User: The target is an HTH marR-type domain-containing protein from Actinomycetes: MAVKSAATRLEEKWRDILSVHARTMCEIDRVLHPHGLGASDFEVLDILASEAPGEGDQCRVQNLVGRVHLSQSALSRLIGRLEKDGLVERSVCVEDRRGVWVALTDKGRALHAEVLPLQRDVLARLLGSRAVPMP

The starting design is a 63-residue minibinder: SNLEPRIERRTPDGLDYLVIRVVDKKTGMVRSFWARLDRPGPLERALAAYERWKRRYRREQRQ

The predicted pose of the binder on its target:
């Protein structure tokens, strides 16, 4: 009888995590599509909505890059799309060309609140009703 | 026009800024231009940025 190595069990666990993540992201895209949003769009709105009120739901674009795990160019294009839809406000610092801030508009805050239950329902259905394998 | 600019003062991170915030009432688009108050000509600098942006914005809206 062959006994699986610890390395093989870890790789199998990793692939299960990847599979659950891929299915979850795909389902989030599906439920958000009627609202004109993708999963990455929602992630940006969700991060901005979670900022402390004293910060005014603002975030420097550079700080956002690390939190959404997108390239700077991909994030810039996504922010531009959200801005054109009136969901976020882009603030440009005249003295610092890299000083760009992004914040939710009232419309963006309202849309985030509207779709948040849909995204949370996907998480509950796919992560809460499925056990992630434990060693 | 549909643009409604307003002048505001904001002090995030302990720095004072003069802010020109503009809303396009037709589309809901919002943009703002922030100039440090501790440097000369903050209104002039923010206005220059706003006017440059406004010219580009109006060309794109007519296409």
């Amino acid at each position: 009888m062959a006994v699986k190595s610890a390395a093989t069990r870890l790789e199998e666990k990793w692939r299960d995590i990847l599979s659950v993540h891929a299915r979850t992201m795909c389902e989030i895209d599906r439920v958000l599509h009627p609202h004109g949003l993708g999963a990455s769009d929602f992630e940006v709105l969700d991060i901005l909505a979670s900022e402390a009120p004293g910060e005014g739901d603002q975030c420097r674009v550079q700080n956002l890059v690390g939190r959404v795990h997108l390239s700077q160019s991909a994030l810039s294009r996504l922010i531009g799309r959200l801005e054109k839809d009136g969901l976020v406000e882009r603030s440009v610092c005249v003295e610092d060309r890299r000083g760009v801030w992004v914040a939710l508009t009232d419309k963006g805050r309202a849309l985030h609140a509207e779709v948040l239950p849909l995204q949370r329902d996907v998480l509950a259905r796919l992560l809460g009703s499925r056990a992630v394998p434990m060693p | 026009s549909n643009l409604e600019p307003r002048i505001e003062r904001r002090t995030p991170d302990g720095l004072d800024y003069l802010v020109i915030r503009v809303v396009d009432k037709k589309t809901g688009m919002v943009r703002s231009f922030w100039a440090r108050l501790d440097r000369p000509g903050p209104l002039e600098r923010a206005l220059a940025a706003y006017e440059r942006w406004k010219r580009r914005y109006r060309r794109e809206q007519r296409q």

How does it sit on the target?

Expert: Its third strand pairs with a target strand, binder S32 and W34 making backbone hydrogen bonds to target R90, V92 and V94. Around this pairing, binder R31, R21 and R45 form salt bridges with target E83, E89 and E95, respectively. All structures and binding changes here are computed, and none is confirmed by measurement.

User: Binder R31 pairs with target E83 but lies near the target's positive R90. Is R31D predicted to improve binding, or is it a liability?

Expert: It's a predicted liability, and the mutant has no reliable pose. Aspartate probably turns attraction to target E83 into repulsion.

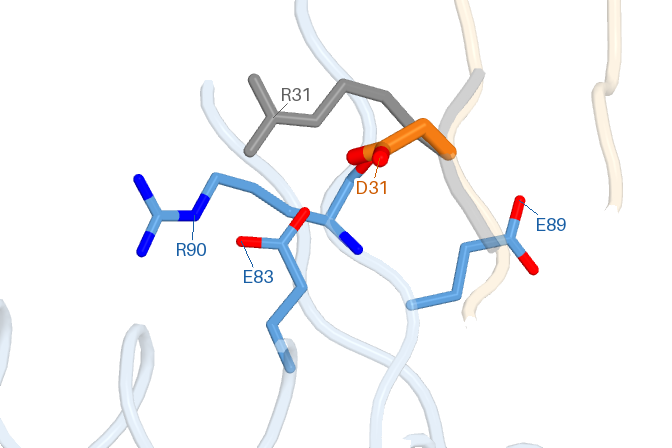
R31D laid onto the parent's pose, with the old side chain gray, the new one orange, and target E83, E89 and R90 blue. Each close-up shows one of several predicted models, with close polar atoms joined by dashes; the discussion ignores those that don't recur across predictions.

User: Binder D13, in a loop, has no steady target contact. Does D13E improve predicted affinity?

Expert: No, predicted affinity is steady. The longer side chain approaches the like charge of target E55, apparently at little cost. The parent stays.

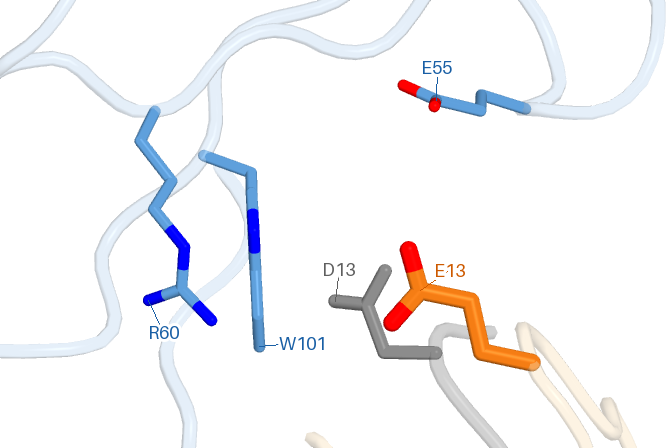
D13E with target E55, R60 and W101.

User: Is modelled binding stronger or weaker with D13S at that same loop position?

Expert: Neither; it's modelled as about equal, though the pose is uncertain. The aspartate seems to contribute little.

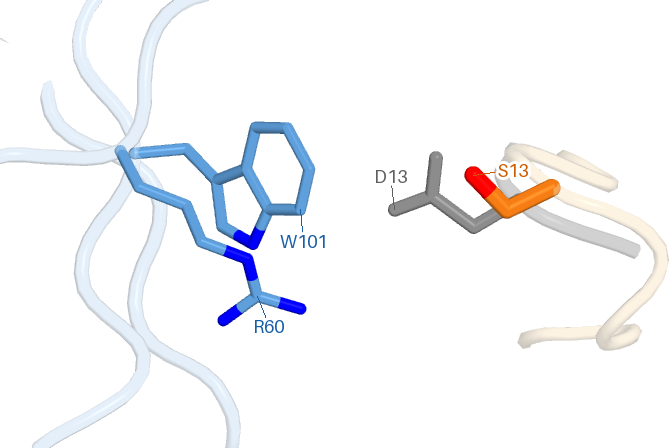
D13S laid onto the parent's pose, with target R60 and W101.

User: Binder V30, on the third strand, rests against target E89 and T105. How would V30K change engagement?

Expert: It weakens predicted engagement, and the mutant cannot be placed with confidence. Despite the nearby acid, flexible lysine may fit less well than compact, strand-favoring valine.

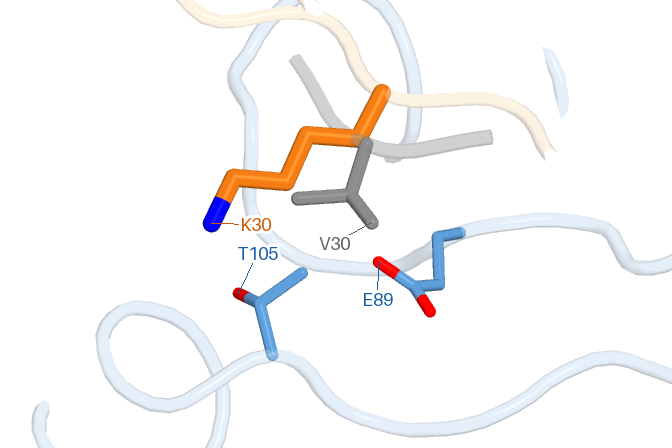
V30K with target E89 and T105.

User: On the same strand, binder F33 only grazes target V92. Does F33K help binding, or is it a liability?

Expert: It's a predicted liability. No dependable pose emerges, but a charge here may disturb hydrophobic packing that supports the binder's strand.

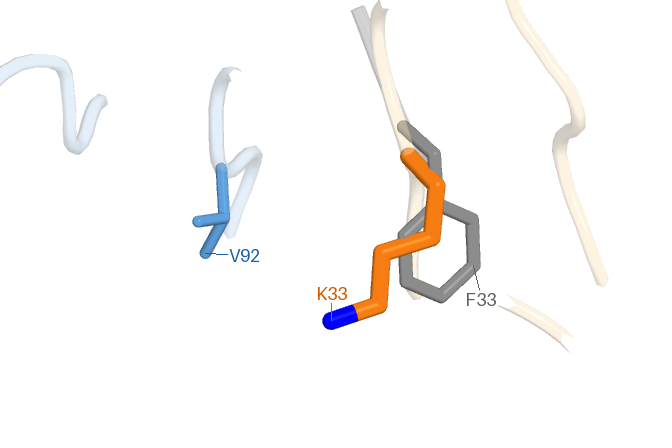
F33K with target V92.

User: Binder R21, on the second strand, lies against target E89 in a salt bridge. Could you tell me whether R21L improves affinity?

Expert: Computed affinity holds steady, so the substitution is not kept. Leucine hardly reaches target E89, but binder R10 takes up a salt bridge to it, which may compensate.

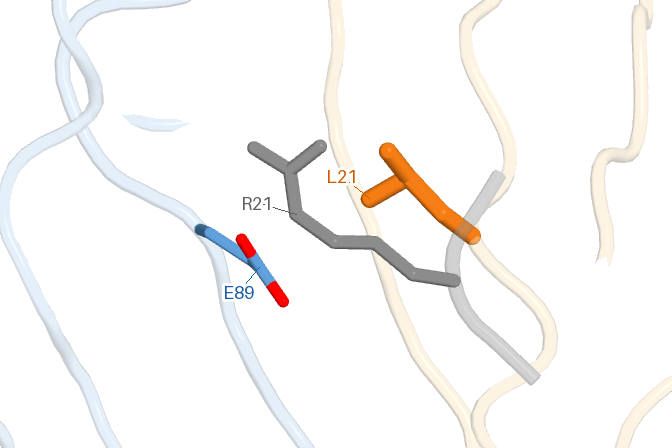
R21L with target E89.

User: Besides its backbone pairing, binder S32 hydrogen-bonds to target E89 and S91. Pick the word for S32I's binding: stronger or weaker?

Expert: Weaker, in the prediction, with no trustworthy pose. Isoleucine lacks the hydroxyl and probably crowds the paired strands.

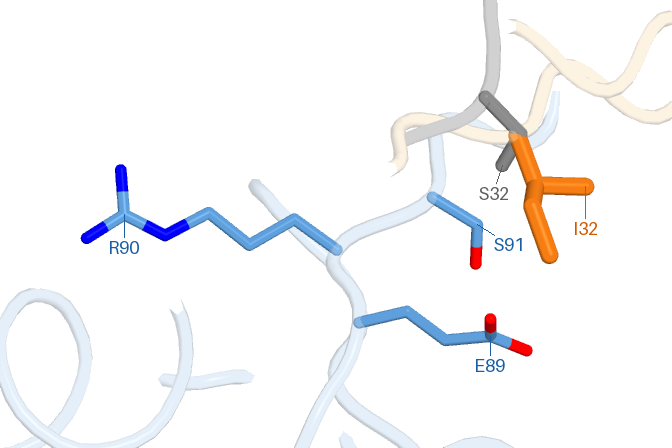
S32I with target E89, R90 and S91.

User: How would R31Y, replacing the binder's partner for target E83, change engagement?

Expert: It is expected to weaken engagement, and the pose is unresolved. Since neutral tyrosine and acidic aspartate both fare worse, losing the salt bridge is the likely common cause.

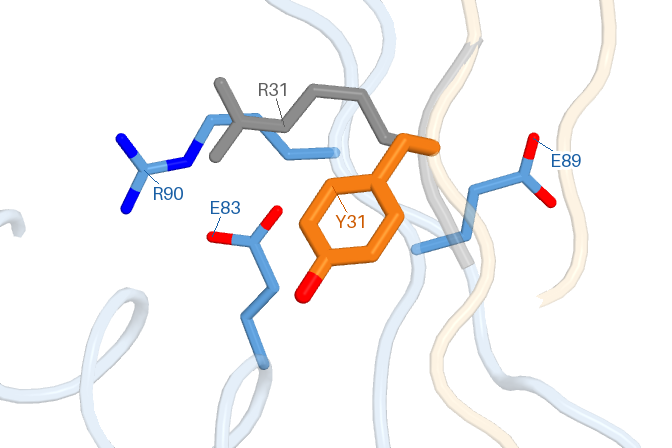
R31Y laid onto the parent's pose, with target E83, E89 and R90.

User: Binder V30 touches target E89 and T105, and binder S32 bonds to target E89 and S91. Do V30A and S32R together improve binding, or are they a liability?

Expert: The pair is a predicted liability and yields no clear pose. Alanine may lose packing and arginine may crowd the strands, but their effects can't be separated here.

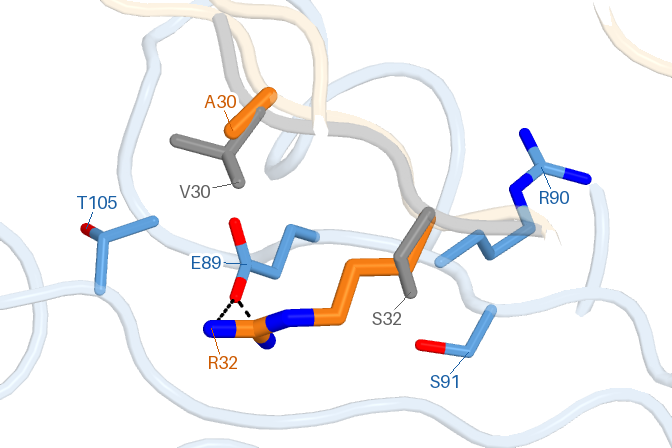
V30A and S32R with target E89, R90, S91 and T105.

User: Back at binder F33, with its light touch on target V92, does F33L improve affinity?

Expert: No, modelled affinity is steady, and the parent stays. Leucine also brushes target V92. Binder S32 and W34 lose their hydrogen bonds to target S91, though the serine now rests against it, and binder R10 gains a salt bridge to target E89. Set beside F33K, this suggests the position needs hydrophobicity more than a ring.

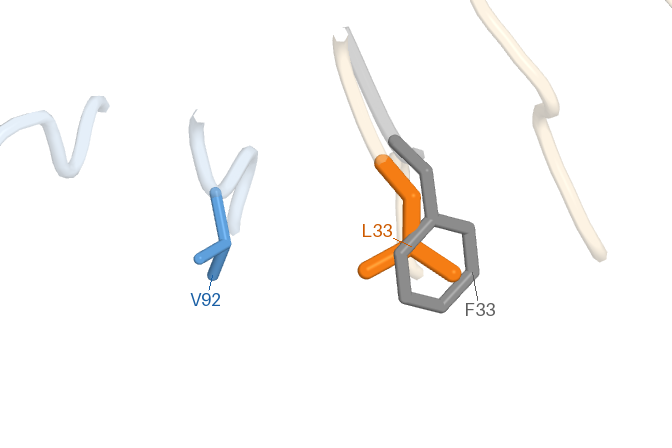
F33L with target V92.

User: Binder S32 bonds to target E89 and S91, while binder R39, in a loop, skims target E95. Is binding stronger or weaker with S32D plus R39P?

Expert: Weaker, as computed, and without a settled pose. Aspartate could repel target E89 and proline could strain the loop; either or both may be responsible.

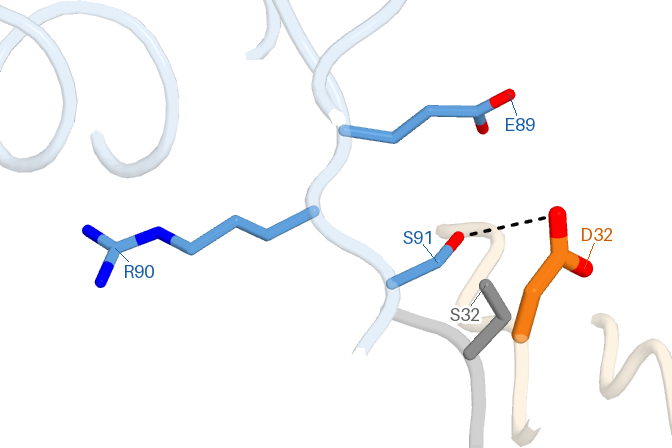
S32D with target E89, R90 and S91.

User: Binder P12, on the first strand, has no stable target contact, and binder A46, in the helix, just reaches target V94. How would P12L with A46V change engagement?

Expert: It greatly strengthens predicted engagement, and this mutant becomes the parent. Binder L12 settles against target W101, while binder V46 still only grazes target V94. Covering the tryptophan with a nonpolar side chain is a plausible gain, but neither substitution is tested alone.

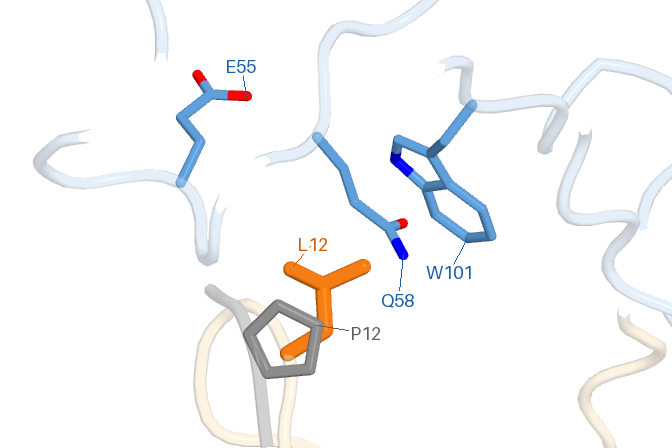
P12L with target E55, Q58 and W101.

User: In this parent, binder R31 bridges to target E83 and leans on target R90, while the binder's helical R45 lies against target E95 in a salt bridge. Is R31Y with R45V an improvement or a liability?

Expert: A large predicted liability, with no reliable placement. Removing salt bridges at both ends of the paired strand probably explains it, though R45V's share is unknown.

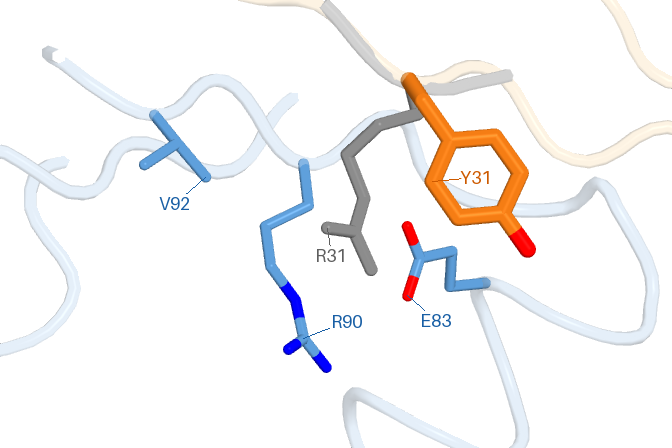
R31Y laid onto the parent's pose, with target E83, R90 and V92.

User: Binder D13 still lacks a steady contact. Does D13E improve this parent's affinity?

Expert: Yes, predicted affinity improves, and D13E is carried forward. The glutamate forms a salt bridge with target R60. The same substitution is neutral in the starting design, so perhaps the neighboring binder L12 now positions the loop to use its extra reach.

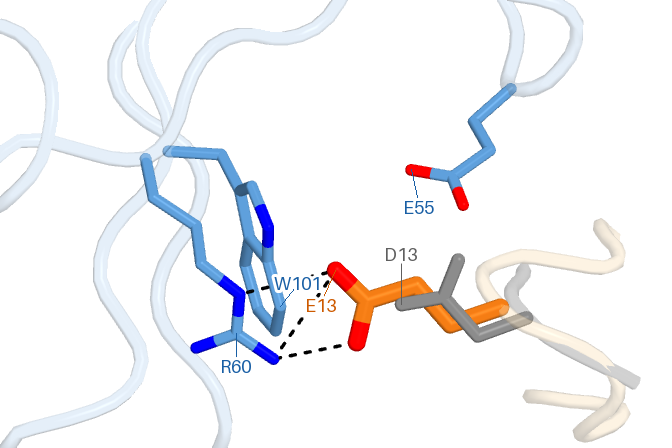
D13E with target E55, R60 and W101.

User: Binder L43, in the helix, makes no lasting contact with the target. Stronger or weaker binding for L43E?

Expert: Stronger, by prediction, so it joins the parent. Glutamate makes no lasting contact either, and the interface doesn't explain the gain.

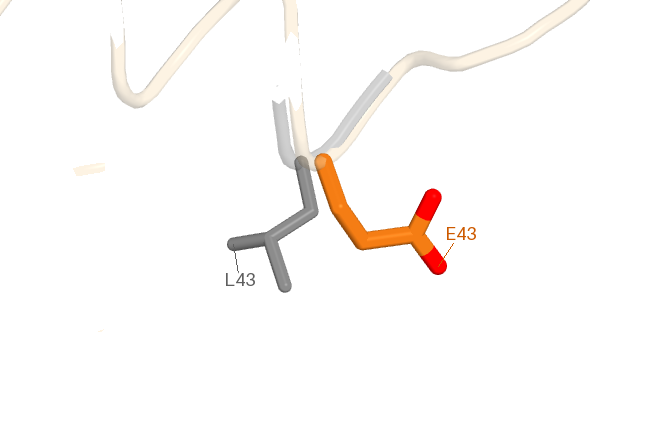
L43E, with no target residue close enough to draw.

User: How would S32R alone change engagement, given that serine's hydrogen bonds to target E89 and S91?

Expert: It sharply weakens modelled engagement, leaving no convincing pose. Arginine's charge might suit target E89, but its bulk probably disrupts the strand pairing. Every replacement tried here is larger than serine and lacks its hydroxyl.

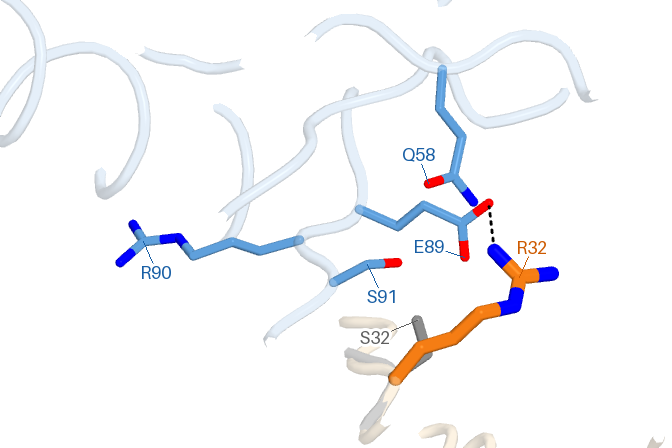
S32R with target Q58, E89, R90 and S91.

User: Binder Y17, on the second strand, makes only glancing contact with target W101. Does Y17L improve binding, or is it a liability?

Expert: It's a large predicted liability. Leucine has no steady target contact, binder S32 and W34 lose their hydrogen bonds to target S91, and binder R36 loses its packing against target E95. Binder R10, S32 and W34 gain contacts with target E89, S91 and V92, respectively. Similar shifts are harmless in F33L, so the contacts explain little; tyrosine may brace the binder's sheet.

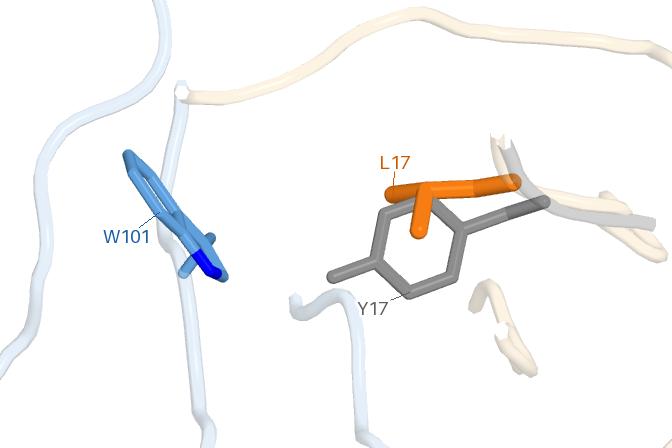
Y17L with target W101.

User: Binder W34 touches and hydrogen-bonds to target S91, alongside its backbone pairing. Could you tell me whether W34M improves affinity?

Expert: Yes, computed affinity improves, and the substitution is kept. Methionine preserves the backbone bonds and nestles against target S91, C93 and W101, probably because a flexible chain fits that patch better than a rigid ring. Target S91 loses its hydrogen bonds from binder positions 32 and 34, but rests against binder S32 and gains one from binder R10, which also bridges to target E89.

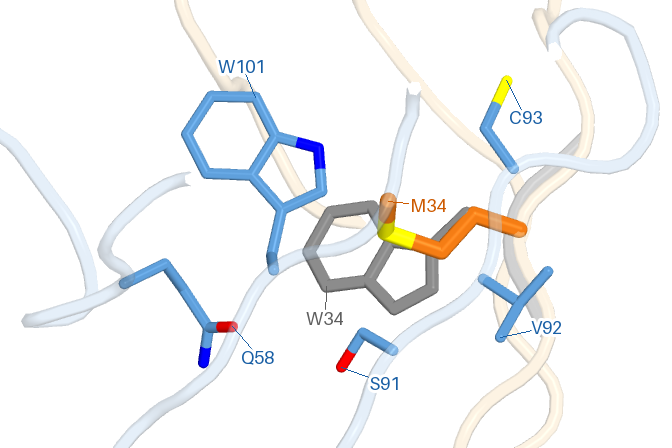
W34M with target Q58, S91, V92, C93 and W101.

User: Which design is best overall?

Expert: The one carrying P12L, D13E, W34M, L43E and A46V. It is predicted to bind far better than the start, with a confidently modelled interface: SNLEPRIERRTLEGLDYLVIRVVDKKTGMVRSFMARLDRPGPEERVLAAYERWKRRYRREQRQ

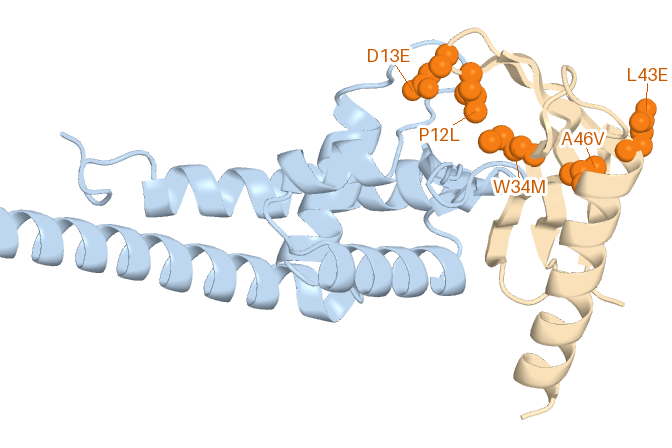
The final complex, target pale blue and binder pale orange, with side chains that differ from the start as orange spheres.

User: What does this target want from a binder?

Expert: The predictions favor a strand paired with the target's backbone at R90, V92 and V94. On that binder strand they favor compact V30, small hydroxyl-bearing S32 and flexible, nonpolar M34. Positive side chains meet the target's acids: binder R31 at target E83, binder R45 at target E95, and binder R10 or R21 at target E89. Beside the strand, they favor hydrophobic binder L12 against target W101, tested only together with A46V, and in that setting binder E13 reaching target R60. Binder E43 also helps, for unclear reasons.

They disfavor enlarging binder S32, removing the positive charge of binder R31, and putting lysine at binder position 30 or 33. They also favor keeping binder Y17 and a hydrophobic residue at binder position 33, even though both scarcely contact the target.